Our target is a STAS domain-containing protein from Succinimonas, possibly just one domain of it. The site lies toward its C-terminal end, where an extended loop runs between two helices. Our binder is a nanobody, numbered sequentially rather than by an antibody scheme.

Here is the target: MDITITENDTHTLMAVSGRIDAITSPDLDAKFNEYHENARKKAAKLPVVLDLSQAEYISSAGLRSVLKMAKTCNAEKNRLLICGIQPLVYEVFRISGFVSILTIVNTREDALAML

And here is the starting nanobody: QVQLQESGGGLVQAGGSLRLSCAASGNISSIQAMGWYRQAPGKERELVASITKDGNINYADSVKGRFTISRDNAKNTVYLQMNSLKPEDTAVYYCAALVLTNDNPGGLFKIIVPYWGQGTQVTVSS

Modelled complex:
């Protein structure tokens, strides 16, 4: 699993590739927490775009990590948009019954259009 | 369901201007954002400009200062004023509406889907 974070004027792009499972989700948690602490020092409330277009697999542990990210963003009144979810990964999101704090768009460009 | 009707494309010399328009009809209340995307030959479709229902405006870096998006709420129409056009702006321009779908079991999360116009060609000659 690889994670890249790109900051710009309008949003933070967090792109994830590979598998988000019980083995790799702690790395996702750690990367987001590092970003979040640095962003708090800047006092910048830029929207976060989580791009899952290269994420081939997600487990229940991976879903919990995404939910934690969403709860953290929501508590700071910061937006999180999720884009690029592959069909099989999307099915895991759908059957999990995740809470209404998730906003799902089709593509990264659609996420940008919503900012 | 949302329908989009685009107009205003064409051929123009570099440095010239064009104005695109896109009228939305159907389930207007579900639209969260409208905007313009473009696709040049051999390239992926990219966002050019958008306006959200709350009035937030976003531009691609390549068009900032040259393009202006605006909205007429009474006509449910968005406009893209394209000034100082460059050959690099040559593409098919698609109007898009980003729509909150009601096909969300139990309201457990928000799903936003795009509706597209048919596209209009913009060609900028040098």
């Amino acid at each position: 699993m690889d994670i890249t974070i790109t900051e710009n004027d309008t949003h933070t792009l967090m792109a994830v590739s590979g598998r988000i499972d019980a083995i790799t989700s702690p790395d996702l948690d750690a990367k987001f927490n590092e970003y979040h602490e640095n962003a708090r020092k800047k006092a910048a409330k830029l929207p976060v775009v989580l791009d899952l277009s290269q994420a081939e697999y997600i487990s229940s542990a991976g879903l919990r990590s995404v939910l934690k990210m969403a709860k953290t963003c929501n508590a700071e009144k910061n937006r999180l948009l999720i884009c690029g979810i592959q069909p099989l990964v999307y099915e895991v999101f759908r059957i999990s019954g995740f809470v209404s704090i998730l906003t799902i768009v089709n593509t990264r460009e659609d996420a940008l259009a919503m900012l | 369901q949302v329908q989009l009707q685009e107009s205003g494309g064409g051929l123009v010399q570099a440095g010239g201007s064009l104005r695109l328009s896109c009228a939305a009809s159907g389930n207007i209340s579900s639209i969260q954002a409208m905007g313009w995307y473009r696709q040049a030959p051999g390239k992926e479709r990219e966002l050019v400009a958008s306006i959200t229902k709350d009035g937030n405006i976003n531009y691609a870096d390549s068009v900032k200062g040259r393009f202006t998006i605006s909205r007429d709420n009474a006509k449910n129409t968005v406009y893209l004023q394209m000034n100082s056009l460059k050959p690099e702006d040559t593409a098919v321009y698609y109007c898009a509406a980003l729509v909150l779908t009601n096909d969300n079991p139990g309201g457990l999360f928000k799903i936003i889907v795009p509706y597209w116009g048919q596209g209009t060609q913009v060609t900028v000659s040098s």

At the outset, the nanobody's CDR3 pairs backbone to backbone with target L102 and I104, while its framework and CDR2 cover the stretch from target E109 to L115. Every structure and effect you'll meet is computed, and none is measured in an experiment.

## Mutant 1: I111L

We begin in CDR3 with I111L, and predicted affinity is higher. Isoleucine only grazes target Y90 and I104, whereas leucine rests against I104, and nearby binder F109 now reaches Y90. Moving the side chain's branch point outward may improve the fit. We keep this swap.

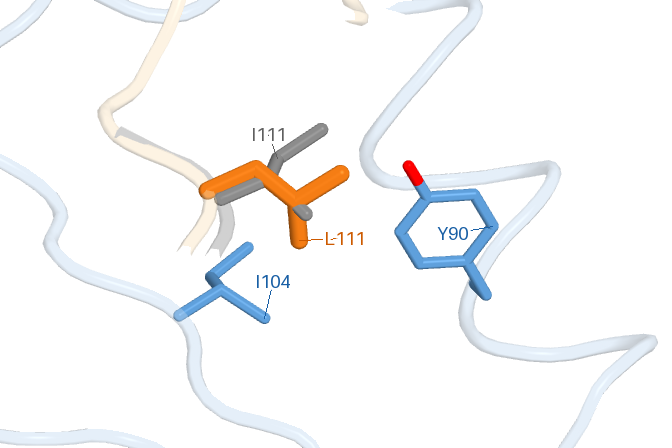
I111L beside target Y90 and I104, with the old side chain gray, the new one orange and target residues blue. Only one of the repeated predictions is pictured each time, with dashes for its possible hydrogen bonds; the text goes by what most predictions agree on, which may be fewer bonds.

## Mutant 2: N58D, F109T

Pairing N58D in CDR2 with F109T in CDR3 makes predicted affinity far lower. Beforehand, N58 touches target L115, and F109 nestles among Y90, R94, L102 and I104. Afterward, the nanobody cannot be placed reliably. Losing the large ring is a plausible cause, but so is adding a charge.

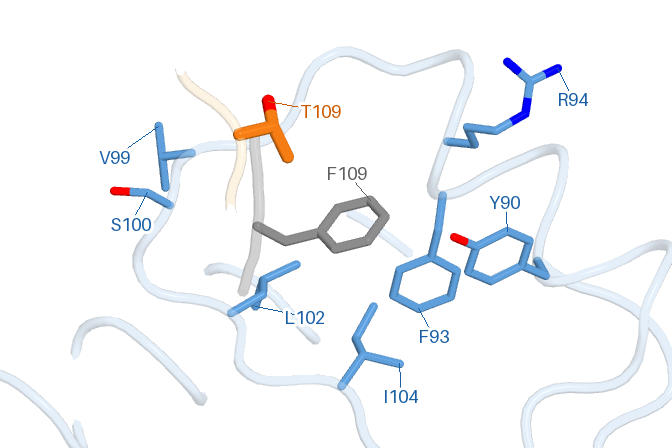
F109T laid onto the earlier pose, near target Y90, R94, L102 and I104.

## Mutant 3: T52E

With T52E in CDR2, predicted affinity is much lower. Threonine lies against target M114, and with glutamate no trustworthy binding arrangement emerges. A long, charged side chain probably suits that nonpolar neighbor poorly.

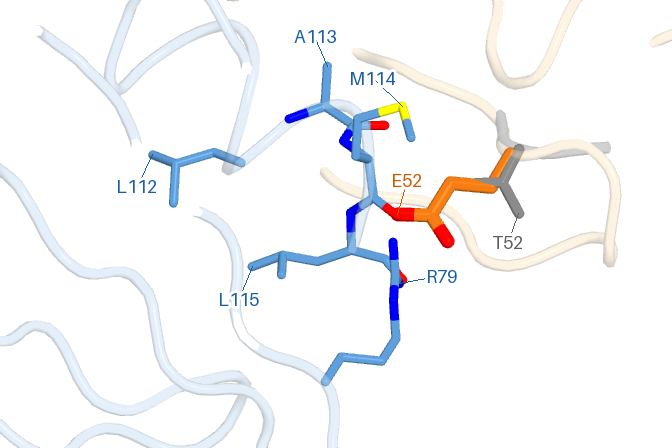
T52E laid onto the earlier pose, near target A113, M114 and L115.

## Mutant 4: T52P, N58F, F109Y, P114L

Now T52P and N58F in CDR2 join F109Y and P114L in CDR3. Predicted affinity is far lower. In the best design so far, T52 meets target M114, N58 meets L115, F109 sits by Y90 and I104, and binder P114 skims D110. The mutant's placement is uncertain, and we can't single out a culprit.

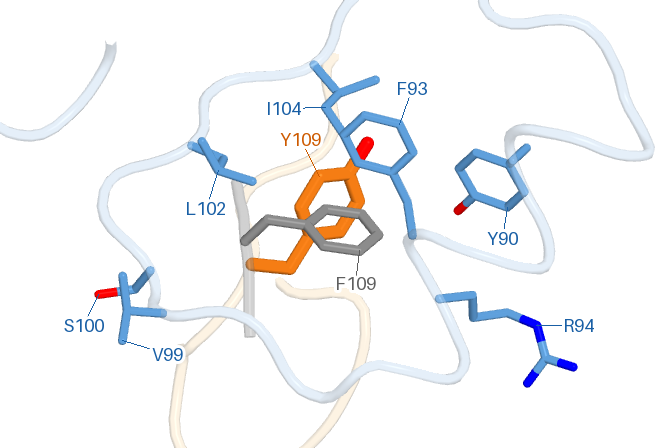
F109Y laid onto the earlier pose, among target Y90, F93, R94 and I104.

## Mutant 5: S50V

The CDR2 swap S50V gives much lower predicted affinity. Serine sits against target A113 and hydrogen-bonds to its backbone. Valine is bulkier and has no hydroxyl for that bond, which may be why no dependable complex appears.

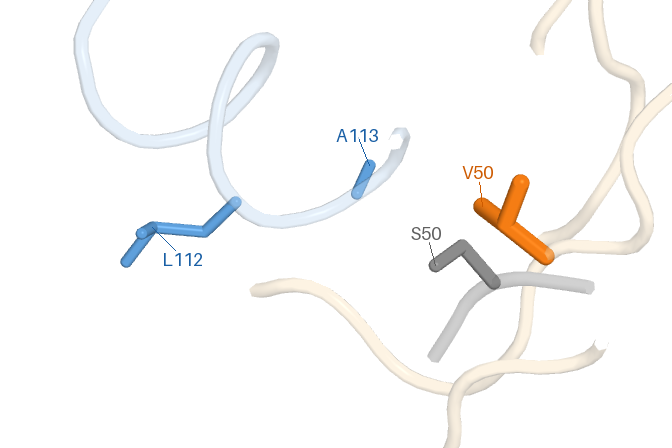
S50V beside target L112 and A113.

## Mutant 6: K53R, N56S, N104S, L111I

Here we have K53R and N56S in CDR2, with N104S and L111I in CDR3, and predicted affinity comes out lower. Binder positions 53 and 104 make no lasting contact before or after. N56 hydrogen-bonds to the backbone of target L115, which the shorter serine only brushes, and binder N58 loses touch with L115 too. L111I undoes our first swap, loosening contact with target I104. Either region could account for the decline.

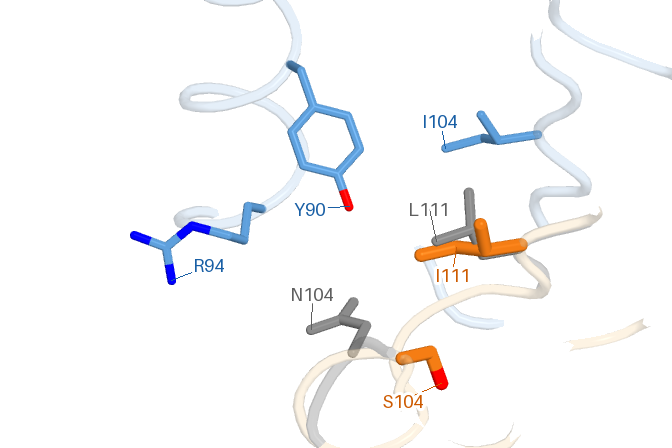
L111I and N104S, with target Y90, R94 and I104.

## Mutant 7: G107T, L108H

Two CDR3 neighbors change together, G107T and L108H, and predicted affinity is higher. Position 107 trades a faint contact with target S100 for one with F98. Histidine at 108 retains the backbone hydrogen bond to S100 but gives up leucine's packing against G97 and F98. These contacts don't explain the gain, though replacing glycine might steady the loop. Both swaps go forward alongside I111L.

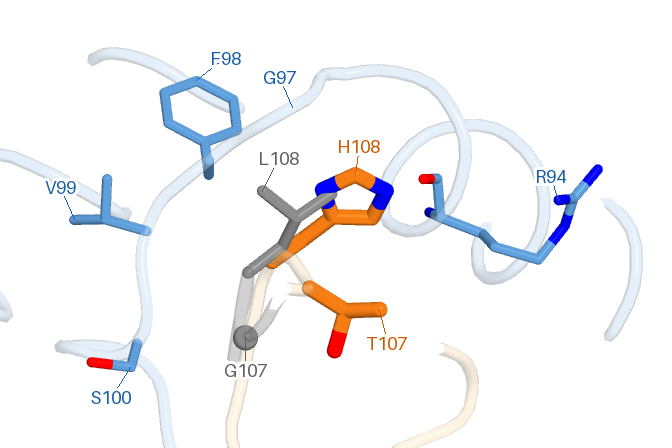
G107T and L108H, with target G97, F98 and S100.

## Mutant 8: K110M

Predicted affinity is lower with K110M in CDR3. Like lysine, methionine pairs its backbone with target L102 and I104 and leans on T103. Nearby, binder H108 picks up target V99, while binder F109 loses F93. That lost aromatic contact or the missing charge might matter, but the cause is unclear.

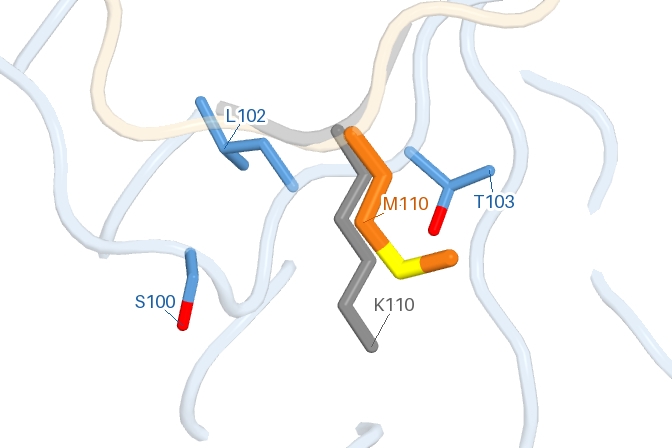
K110M beside target S100, L102 and T103.

## Mutant 9: L111P

One step along CDR3, L111P leaves predicted affinity lower. Leucine's firm contact with target I104 gives way to a light touch on Y90 and I104. Binder F109 also loses target L102, and K110 loses both its backbone bond to L102 and its contact with T103. Proline's constrained backbone seems to disturb its neighbors in this version of the loop.

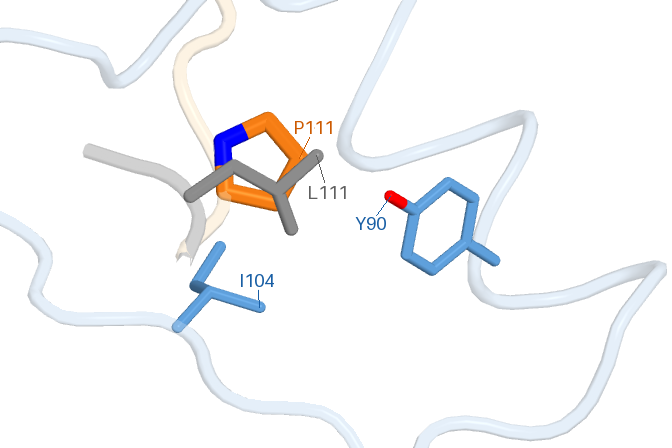
L111P beside target Y90 and I104.

## Mutant 10: L98I, P114Y

When L98I and P114Y arrive at opposite ends of CDR3, predicted affinity is far lower. L98 normally presses against target D110, A113 and M114, while binder P114 just reaches N106 and D110. The mutant has no well-defined position on the target. Either isoleucine's different branching or tyrosine's bulk could spoil the fit against this helix.

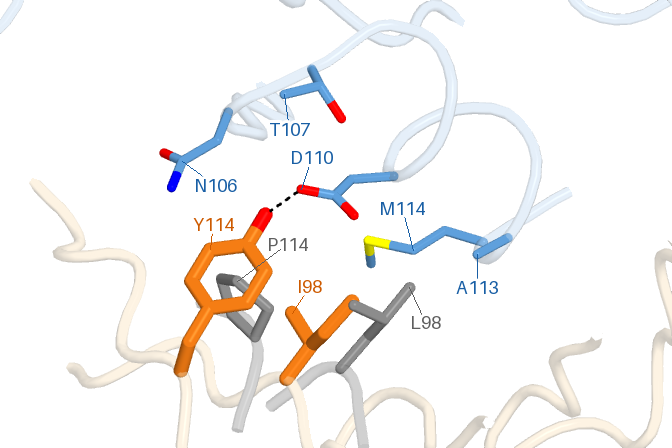
L98I and P114Y, with target N106, D110, A113 and M114.

## Mutant 11: I112Y

For I112Y in CDR3, predicted affinity is much lower. Isoleucine pairs its backbone with target I104 and tucks against V105 and M114. With tyrosine the nanobody shifts: the residue now pairs with target I58 and touches V92, and binder K110 leaves T103. The ring is probably too large for the original spot.

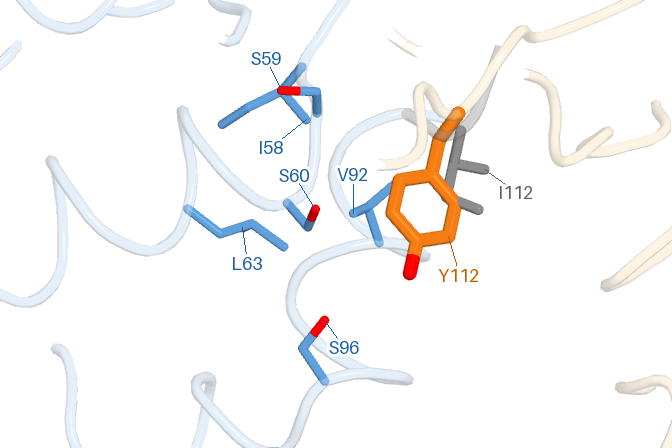
I112Y with the old binder laid onto the new pose, near target I58 and V92.

## Mutant 12: L111F, I112V

Combine L111F and I112V in CDR3, and predicted affinity is far lower. Yet phenylalanine keeps target I104 and adds Y90, and valine preserves the backbone bond to I104 and the packing with V105 and M114. Binder A33 even gains a contact with M114. The contacts don't account for this result, so extra contacts alone are a poor guide.

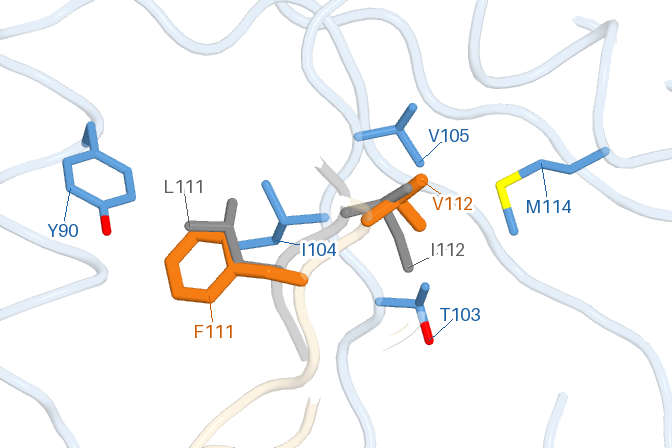
L111F and I112V, with target Y90, I104, V105 and M114.

## Mutant 13: L98R

At the base of CDR3, L98R sends predicted affinity much lower. Leucine lies across target D110, A113 and M114. You might expect arginine to pair with the acidic D110, but no convincing complex emerges. Burying a long, charged side chain beside A113 and M114 is probably too costly.

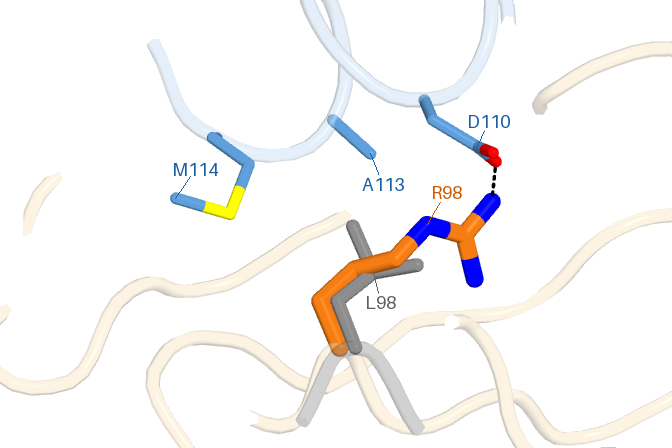
L98R beside target D110, A113 and M114.

## Mutant 14: L100P, T101V, K110R, L111P

This mutant carries L100P, T101V, K110R and L111P, all in CDR3, and its predicted affinity is higher. Binder positions 100 and 101 have no persistent target contact either way. Arginine at 110 disengages, giving up lysine's backbone bonds to target L102 and I104 and its contact with T103. Proline at 111 stays against I104, while binder F109 loses L102.

The gains lie elsewhere. The backbone of binder D103 hydrogen-bonds to target R94, and binder T107 bonds to R94's backbone and rests on I95. The loop may be reshaped toward that helix. Notice that L111P was unfavorable alone, so context appears to matter, though no single swap can take the credit. All four join the best design so far.

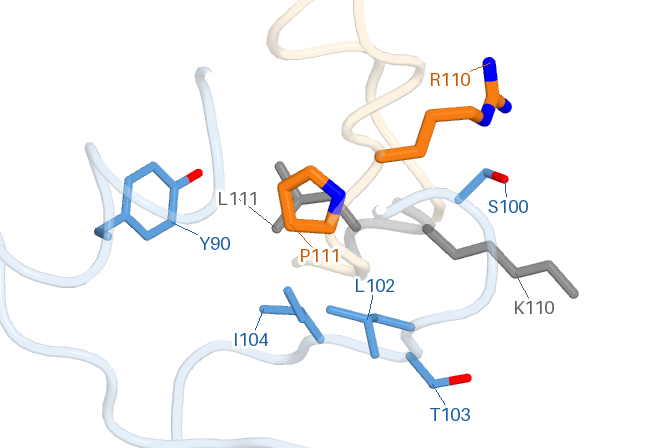
K110R and L111P, with target Y90, L102, T103 and I104.

## Mutant 15: F109G, I112M

Far lower predicted affinity follows from F109G and I112M in CDR3. By now F109 is surrounded by target Y90, F93, R94, V99 and I104, and I112 still holds I104, V105 and M114. After the swaps, the binding mode is unresolved. Glycine removes the whole ring and methionine replaces a compact side chain with a flexible one, so both could contribute.

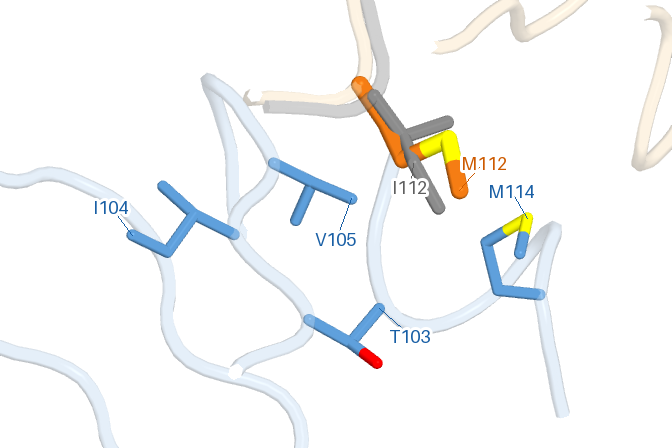
I112M beside target I104, V105 and M114.

## Mutant 16: N104L, P114Y

With the CDR3 pair N104L and P114Y, predicted affinity is much lower. In the best design so far, binder N104 hydrogen-bonds to the backbone of target R94, and P114 rests against D110. The mutant cannot be positioned with any certainty. Leucine's side chain can't make a hydrogen bond, and tyrosine may crowd the helix, but neither swap is tested alone.

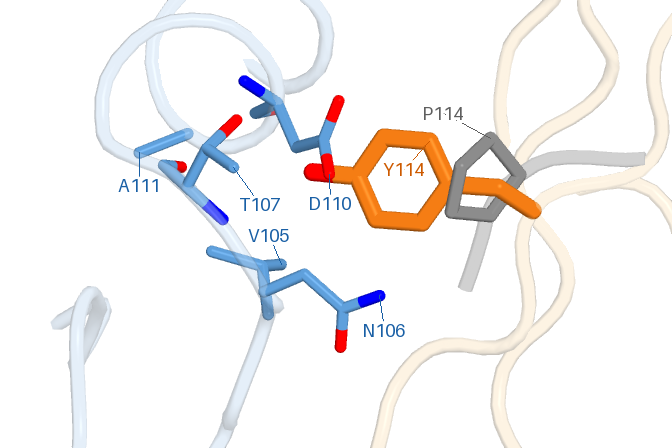
P114Y laid onto the earlier pose, near target V105, N106 and D110.

## Mutant 17: S50D

Back in CDR2, S50D makes predicted affinity far lower. Serine fits against target A113 and bonds to its backbone, while aspartate, like valine before it, yields no reliable placement. Both are larger and lack a hydroxyl, suggesting that this spot needs a small hydrogen-bond donor.

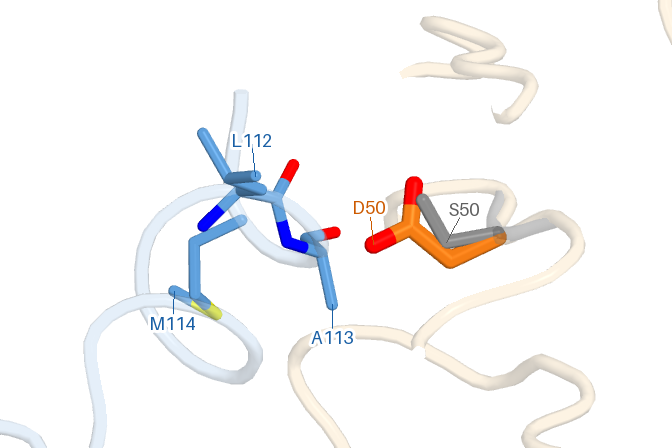
S50D laid onto the earlier pose, near target L112, A113 and M114.

## What the predictions favor

The best design overall is mutant 14, with far higher predicted affinity than the start. It differs from the starting nanobody by L100P, T101V, G107T, L108H, K110R and I111P, the last by way of leucine.

Here is its sequence: QVQLQESGGGLVQAGGSLRLSCAASGNISSIQAMGWYRQAPGKERELVASITKDGNINYADSVKGRFTISRDNAKNTVYLQMNSLKPEDTAVYYCAALVPVNDNPGTHFRPIVPYWGQGTQVTVSS

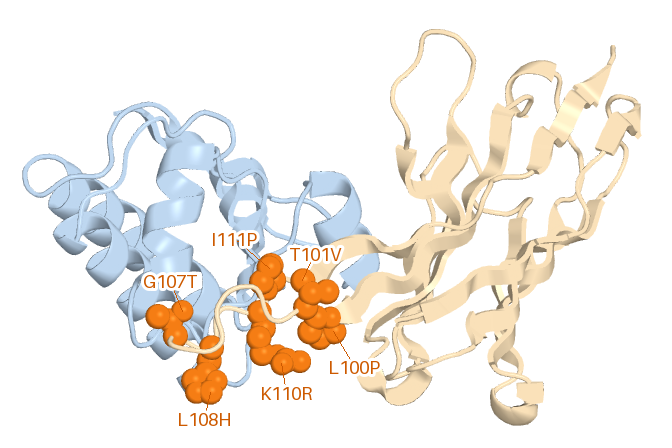
The whole final complex, with the target pale blue, the binder pale orange and side chains that differ from the start as orange spheres.

So what does this target want? The predictions favor hydrophobic CDR3 anchors of particular shapes: phenylalanine at binder 109 among target Y90, F93 and I104, isoleucine at 112 against V105 and M114 with its backbone paired to I104, and leucine at 98 against the terminal helix. The case for F109 is less direct, since it never changes alone.

Around those anchors, they favor a small serine at binder 50 for the backbone of target A113, and a compact threonine at 52 beside M114. Binder N56 and N58 bond to backbone near the target's end, while binder D103, N104 and T107 supply hydrogen bonds around target R94. Framework Y37 and L47 also grip the terminal helix, though neither is varied. Binder 111 does best against target I104 as leucine, or as proline when accompanied by the other loop swaps.

The predictions argue against glutamate at binder 52, arginine at 98, bulk or charge at 50, and a large ring at 112. Every mutant replacing binder P114 also fares poorly, always alongside other swaps. What they favor is keeping the anchors and CDR2 intact while adjusting the CDR3 residues around them.